# Fitting a minibinder to a DNA repair methyltransferase

The surface in question consists of two short helical stretches and the loop between them, where exposed phenylalanines lie among charged and polar side chains. It belongs to the methylated-DNA--[protein]-cysteine S-methyltransferase of *Candidatus* Kinetoplastibacterium, and a 64-residue minibinder covered it with its first and third helices. All structures and binding effects here were computed, and none has been tested by experiment.

Target sequence: MIEEREYMFYCFFESPMGTIKLVSVNDSIISVSFCDMDSIFTNNIKNHYVLKLGVSPVLNIAINQLNQWFRKERFDFDLPLKFYGTDFQKSVWSNLRFLRFGNTISYKEFSCFLGRPKSYRAVSQAISHNPILILNPCHRVVAINTELSGFSGGLSRKQQLLNHEGHLYTDCSKNSKCLAEWEHGESFI

Starting binder: MSEEERRRKLSFFTMRMSRAMREGKMSYEEAVRRVRKVARENGVSERALRKSLFDLKRTYREIQ

Modelled complex:
């Protein structure tokens, strides 16, 4: 009897912020990433699956919801997500769902929310390894001073996602970007 | 305290209420009452309060 490996489907979605790669296994989304970035997570498990370029049923649903989200016709996602990682990582990632569109929280506040107020550096590292961007909203966790570190003289995707959600930033040319005001959250009320 | 800071703090409180609702530890009506009370006590704008109430309503619908 020949054992049949399951498929890992992947496909691409053209977003206003760049090309996004989506990956599903069975009926769950397991990865969402920008194509100019490596996805270390999927490399760790792909040996258990047959890689197939294609739009699985759950990927088709995800593409439709992402289209709606980028057009500000949807503000939350209704999609099955599955996380692979340590128990600590999965705890952090599963709790990102409490962060709603147009809201932000500091790393310290989020660590307190998790019941781990002394562990915000470890929480920050877990957030930075979130395998499912946008659908699992790690971009809504910001530094205490609301800095968005990264690219001197340019926009990061985190800033672009927050701007999409109605946050306004001042470009501090010698300094990090600073969260100024929330303006556009009312579009969904 | 700035308006943005008051809005962020109400959002954090609202997240705690949402978790309590999902865990079966708080009713939707009680969560709304507590969010309204915190907003009133801290001088939160009507805009920020409406956002928090909208977020609670979304959570309520999701757990039905």
């Amino acid at each position: 009897m020949i054992e049949e490996r399951e498929y890992m489907f992947y496909c691409f979605f053209e977003s206003p912020m760049g090309t996004i790669k989506l990956v599903s296994v069975n009926d769950s989304i397991i990865s969402v990433s920008f194509c100019d970035m490596d996805s270390i997570f999927t490399n760790n498990i792909k040996n258990h699956y047959v890689l197939k370029l294609g739009v699985s049923p759950v990927l088709n649903i995800a593409i439709n919801q992402l289209n709606q989200w980028f057009r500000k016709e949807r503000f939350d996602f209704d999609l099955p997500l599955k996380f692979y990682g340590t128990d600590f990582q999965k705890s952090v990632w599963s709790n990102l769902r409490f962060l709603r569109f147009g809201n932000t929280i500091s790393y310290k506040e989020f660590s307190c929310f998790l019941g781990r107020p002394k562990s915000y550096r470890a929480v920050s590292q877990a957030i930075s390894h979130n395998p499912i961007l946008i659908l699992n909203p790690c971009h809504r966790v910001v530094a205490i001073n609301t800095e968005l570190s990264g690219f001197s003289g340019g926009l990061s995707r985190k800033q672009q996602l927050l701007n999409h959600e109605g946050h306004l930033y001042t470009d501090c040319s010698k300094n990090s970007k600073c969260l100024a005001e929330w303006e556009h959250g009312e579009s969904f009320i | 305290m700035s308006e943005e800071e008051r809005r962020r703090k109400l959002s954090f409180f609202t997240m705690r209420m949402s978790r309590a609702m999902r865990e079966g530890k708080m009713s939707y009506e009680e969560a709304v009452r507590r969010v309204r009370k915190v907003a009133r006590e801290n001088g939160v704008s009507e805009r920020a309060l409406r956002k928090s109430l909208f977020d609670l309503k979304r959570t309520y619908r999701e757990i039905q």

Each mutant was compared with its parent, the best design up to that point.

## 1. Arg16 to Phe, Arg22 to Tyr

On binder helix 1, Arg16 rested against the target's Phe113, while Arg22 lay on Phe98, close to the like charge of Arg100. The mutant was predicted to bind on par with the parent, which was kept. Phe16 still met Phe113, and Tyr22 touched Phe98 and hydrogen-bonded to Arg97. The binder also docked differently, obscuring any benefit from removing the repulsion.

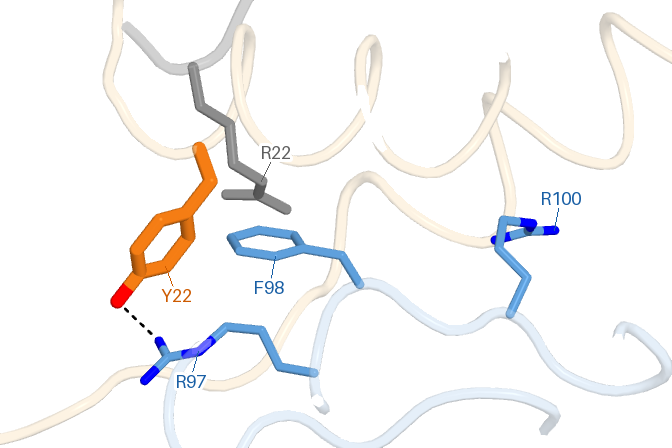
Arg22 to Tyr near the target's Arg97, Phe98 and Arg100, with the old side chain gray, the new one orange and target residues blue. Dashes in these pictures mark polar contacts in a single prediction; the text follows the consensus of the predictions, so the two can differ.

## 2. Arg16 to Gln, Arg47 to Tyr

Arg16 touched the target's Phe113, and Arg47, on helix 3, leaned on its Trp182. Predicted binding went up, and this mutant became the parent. Gln16 kept the Phe113 contact, while Tyr47 only grazed Leu179, so the contacts offered no clear explanation.

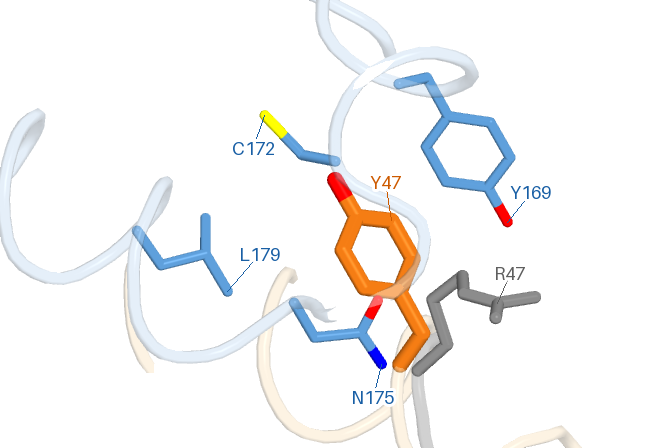
Arg47 to Tyr, with the target's Tyr169, Asn175 and Leu179.

## 3. Lys51 to His

Lys51, on helix 3, hydrogen-bonded to the target's Phe101 backbone and Asn103 and touched Trp182. The substitution was expected to weaken the complex and was dropped. His51 kept the backbone bond and the Trp182 contact and added Gly102 and Tyr169, but missed Asn103 as the binder shifted. That lost bond may have been the cost in this parent.

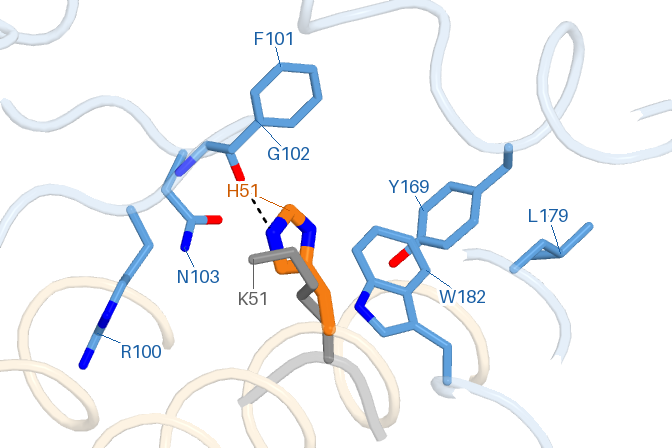
Lys51 to His, with the target's Phe101, Gly102, Asn103 and Trp182.

## 4. Lys51 to Leu

Leucine replaced the same lysine, with its two hydrogen bonds to the target loop. In silico, affinity fell far below the parent's, and no reliable binding mode emerged. Unlike lysine or histidine, leucine has no side-chain donor for the Phe101 backbone, a likely reason.

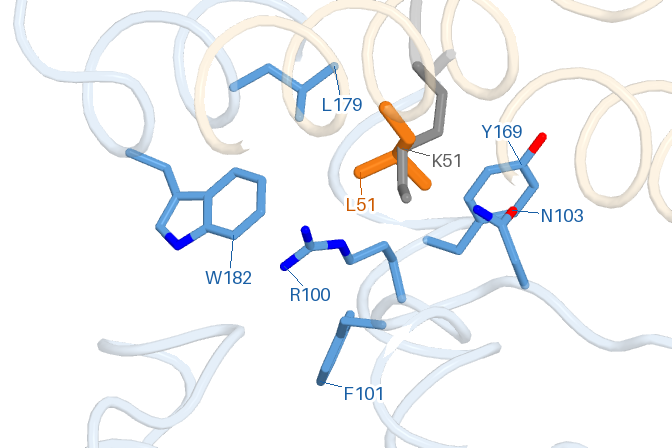
Lys51 to Leu, with the target's Arg100, Phe101 and Asn103.

## 5. Asp55 to Asn, Lys57 to Met

On helix 3, Asp55 lay against the target's Arg100 and hydrogen-bonded to Asn103, while Lys57 formed a salt bridge with Glu186. The computed call was a steep drop in binding, with the binder's placement uncertain. Each substitution removed a charge complementary to the nearby target, so either could have been responsible.

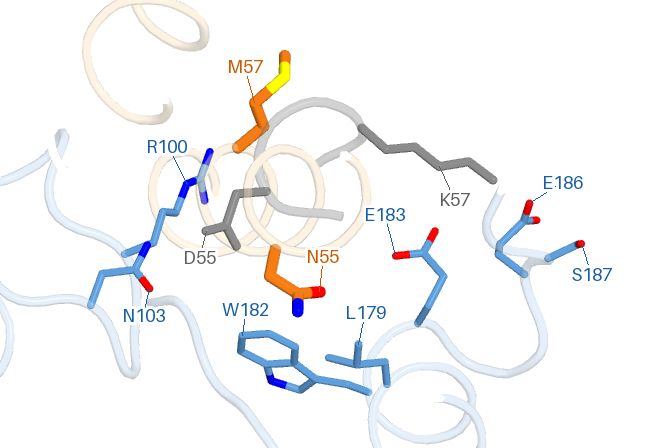
Asp55 to Asn and Lys57 to Met, with the target's Arg100, Asn103 and Glu186.

## 6. Arg36 to His, Tyr47 to Phe

Arg36, on helix 2, had no lasting target contact, and Tyr47 only brushed the target's Leu179. According to the model, the pair sharply decreased binding and left no dependable pose. Such sparse contacts did not account for the loss.

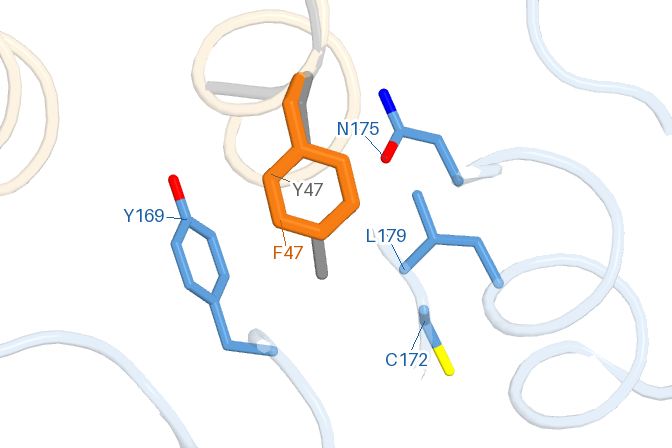
Tyr47 to Phe, with the target's Tyr169, Asn175 and Leu179.

## 7. Arg61 to Ala

Near the end of helix 3, Arg61 formed a salt bridge with the target's Glu186. The mutant was predicted to bind far more weakly than the parent and could not be placed with confidence. Alanine has neither charge nor reach, suggesting that this parent relied on the bridge.

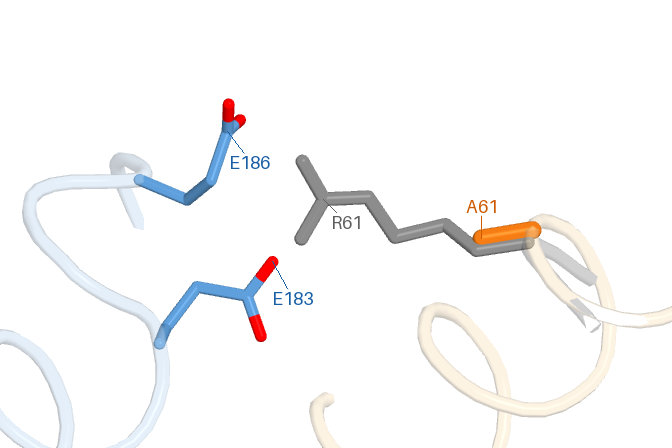
Arg61 to Ala, with the target's Glu183 and Glu186.

## 8. Phe54 to Tyr

Phe54, on helix 3, nestled against Trp182, Glu183 and Phe188 in the target's tail. Modelled binding rose, and the substitution was carried forward. The binder shifted, putting Tyr54 against Glu181 and Trp182 and its Lys57 against Phe188. A hydroxyl may suit this partly polar setting, though no new hydrogen bond appeared.

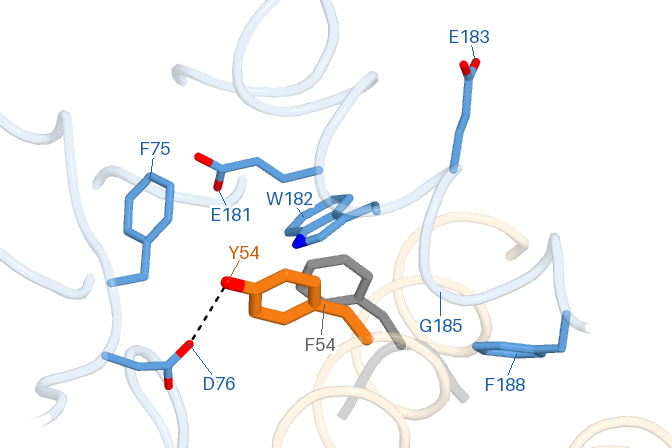
Phe54 to Tyr, with the target's Glu181, Trp182, Glu183 and Phe188.

## 9. Ser18 to Phe, Arg22 to Tyr

On helix 1, Ser18 scarcely reached the target's Phe98, and Arg22 lay on that ring near Arg100. The pair was expected to strengthen the complex, and both substitutions were kept.

Phe18 settled against Phe98 and Arg100, while Tyr22 touched Phe98 and hydrogen-bonded to Arg97. Elsewhere, the binder's Arg8 gained a bond to the Thr104 backbone, and its Asp55 lost the bond to Asn103. Better coverage of Phe98 and less repulsion plausibly helped, though neither substitution was tried alone.

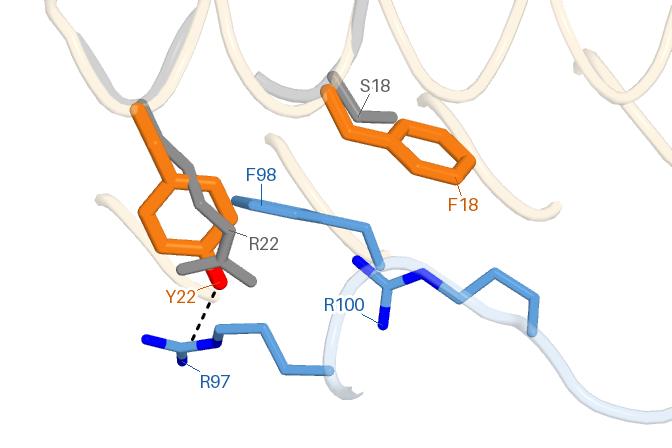
Ser18 to Phe and Arg22 to Tyr, with the target's Arg97, Phe98 and Arg100.

## 10. Phe12 to Met, Phe18 to Gly

Phe12, on helix 1, contacted the target's Ile105, Glu109 and Phe113, while Phe18 covered Phe98 and Arg100. Computed affinity declined steeply relative to the parent. In an altered pose, Met12 lost Ile105 and Gly18 hardly met Phe98. Thinner packing may have contributed, as may glycine's tendency to loosen helices.

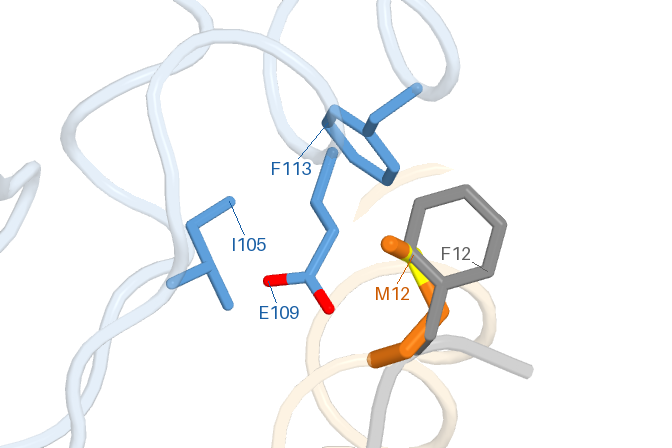
Phe12 to Met, with the target's Ile105, Glu109 and Phe113.

## 11. Phe18 to Lys, Arg19 to Glu, Arg50 to Glu, Thr59 to Asn

Phe18 touched the target's Phe98 and Arg100. Arg19 spanned Phe98 and Phe113, bonding to the latter's backbone. On helix 3, Arg50 had no regular partner, and Thr59 hydrogen-bonded to Arg100.

The prediction here was much weaker binding, without a trustworthy pose. Glutamate cannot donate arginine's hydrogen bond, and Lys18 would bring positive charge toward Arg100, but no single cause could be isolated.

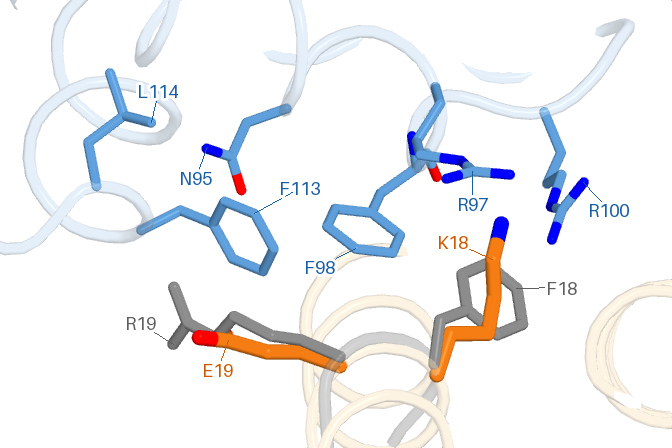
Phe18 to Lys and Arg19 to Glu, with the target's Phe98, Arg100 and Phe113.

## 12. Glu4 to Met, Met15 to Gly, Tyr22 to Phe, Arg50 to Glu

Glu4 and Arg50 made no consistent target contacts. Met15, midway along helix 1, sat among the target's Phe98, Leu99, Ile105 and Phe113, and Tyr22 hydrogen-bonded to Arg97.

The model indicated a large decrease in binding and gave no firm placement. Gly15 would leave a hydrophobic hollow empty, and Phe22 lacks tyrosine's hydroxyl. Both were plausible causes among the four changes.

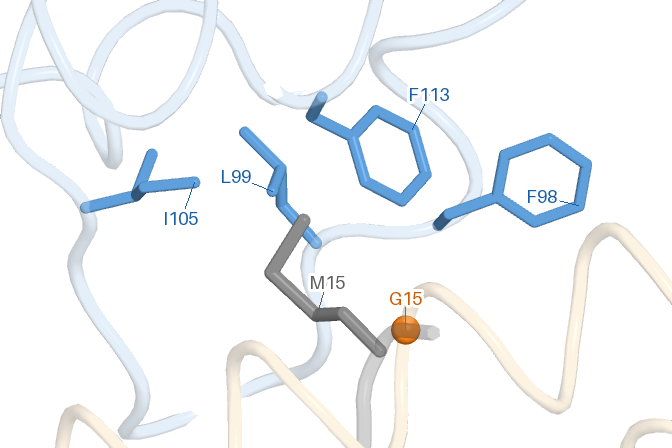
Met15 to Gly, with the target's Phe98, Leu99, Ile105 and Phe113.

## 13. Ser11 to Ile, Gln16 to Phe, Tyr47 to Glu, Lys51 to His

On helix 1, Ser11 hydrogen-bonded to the target's Asn103 and Gln16 touched Phe113. Tyr47 and Lys51 by now both met Trp182, with Lys51 also bonding to the Phe101 backbone. The mutant was predicted to bind more strongly and became the parent.

Ile11 lay against Asn103, Phe16 met Phe113, and Glu47 had no stable contact. His51 kept the backbone bond and touched Gly102. The binder's Met15 also reached Phe110, and its Phe12 traded Ile105 for Cys112. Added hydrophobic packing may have helped. Histidine, unfavorable on its own earlier, perhaps cost less because this parent's Lys51 already lacked the Asn103 bond.

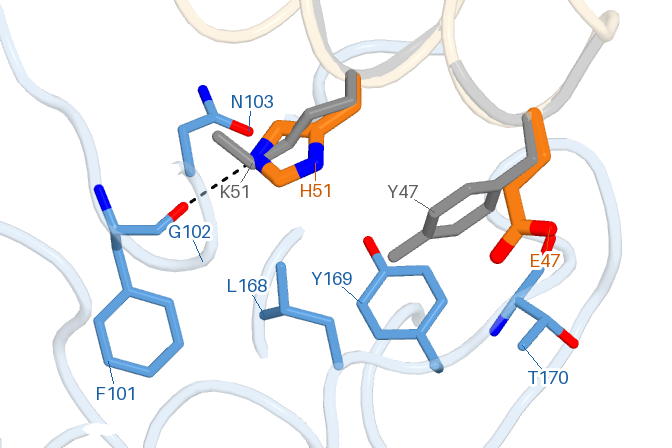
Tyr47 to Glu and Lys51 to His, with the target's Phe101, Gly102 and Tyr169.

## 14. Arg8 to Asn, Ile11 to Asn, Asp55 to Trp, Glu62 to Phe

On helix 1, Arg8 touched the target's Ile105 and paired with Glu109, and Ile11 lay on Asn103. On helix 3, Asp55 met Arg100 and again bonded to Asn103, while Glu62 formed a salt bridge with Arg100.

Predicted binding fell far below the parent's, and the docking became unreliable. Giving up two salt bridges and crowding a polar site with tryptophan probably contributed.

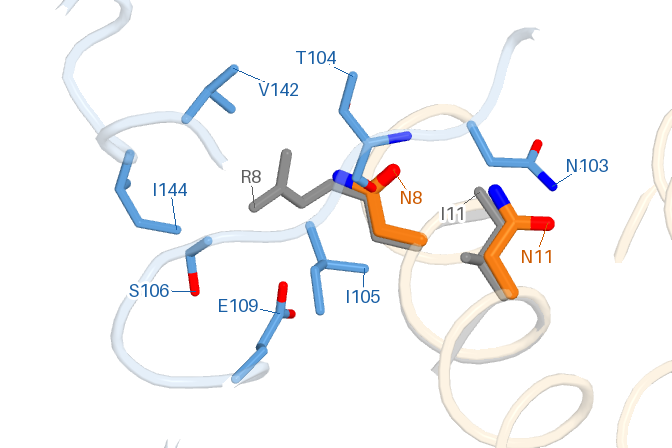
Arg8 to Asn and Ile11 to Asn, with the target's Asn103, Ile105 and Glu109.

## 15. Phe12 to Leu, Phe18 to Ser

Phe12 contacted the target's Glu109, Cys112 and Phe113, and Phe18 rested on Phe98 and Arg100. The pair was expected to strengthen the complex and was adopted.

Leu12 retained Glu109 and Phe113, and Ser18 still touched Phe98. As the binder shifted, its Arg8 packed against Glu109, Ile11 reached Ile105, and Arg19 hydrogen-bonded to Asn95. Smaller side chains may have let helix 1 seat better, although methionine and glycine at these positions had fared poorly in an earlier parent.

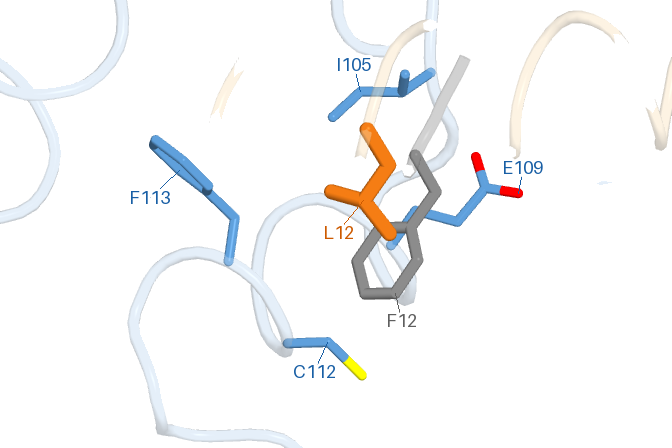
Phe12 to Leu, with the target's Ile105, Glu109, Cys112 and Phe113.

## 16. Arg50 to Met, Asp55 to Tyr

Arg50 had no persistent contact, whereas Asp55 lay on the target's Arg100 and bonded to Asn103. In silico, affinity declined, and the parent was retained. The binder docked differently, with Met50 still unengaged and Tyr55 only skimming Arg100. A bulky neutral ring was probably a poor replacement for the compact acid.

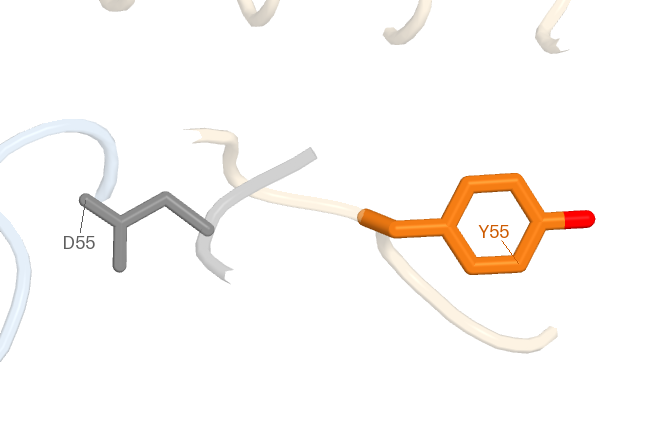
Close-up of Asp55 to Tyr on the binder.

## 17. Arg58 to Ser

Arg58, on helix 3, formed a salt bridge with the target's Asp76. The computed verdict was essentially unchanged binding, so the parent stayed. Ser58 made only faint contact with Asp76 and Arg100, suggesting that the bridge added little.

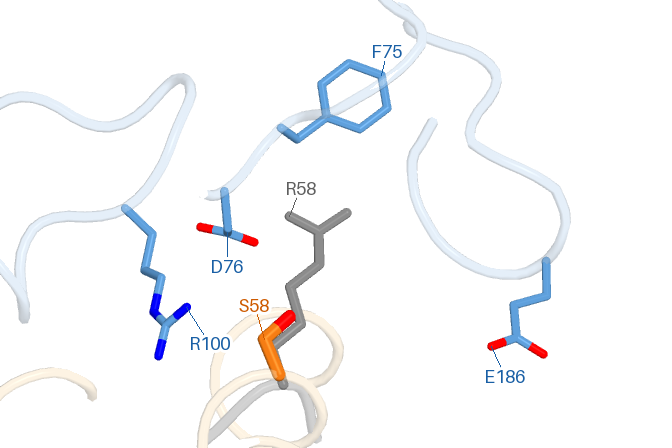
Arg58 to Ser, with the target's Asp76 and Arg100.

## What this target wants

Mutant 15 was the best design overall, with a confidently modelled interface and much stronger predicted binding than the start. It carried Ile11, Leu12, Phe16, Tyr22, Glu47, His51 and Tyr54, with position 18 back to serine.

Final binder: MSEEERRRKLILFTMFMSRAMYEGKMSYEEAVRRVRKVARENGVSEEALRHSLYDLKRTYREIQ

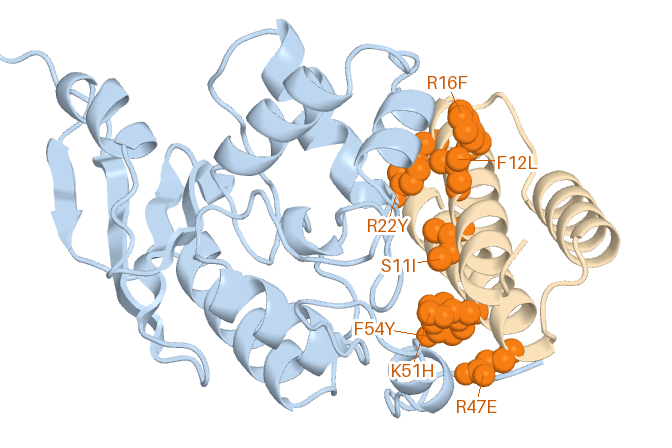
The final complex, with the target pale blue, the binder pale orange and side chains that differ from the start as orange spheres.

On helix 1, the predictions favor hydrophobic side chains over the target's Phe98, Ile105 and Phe113: Met15 at the center, with Ile11, Leu12 and Phe16 around it. Position 18 need not be large. Polar partners border this patch, with the binder's Arg8 meeting Glu109, Arg19 bonding to Asn95 and the Phe113 backbone, and Tyr22 bonding to Arg97.

On helix 3, they favor a donor at position 51 for the target's Phe101 backbone, and Asp55, Thr59 and Glu62 around its Arg100. The binder's Arg58 appears dispensable. Tyr54 and Arg61 mattered in earlier parents and are worth keeping, though neither featured in the final interface.

The predictions disfavor leucine at 51 and alanine at 61. They also disfavor glycine at 15 or 18, an acid at 19 and replacing Asp55, although those changes were only tried alongside others.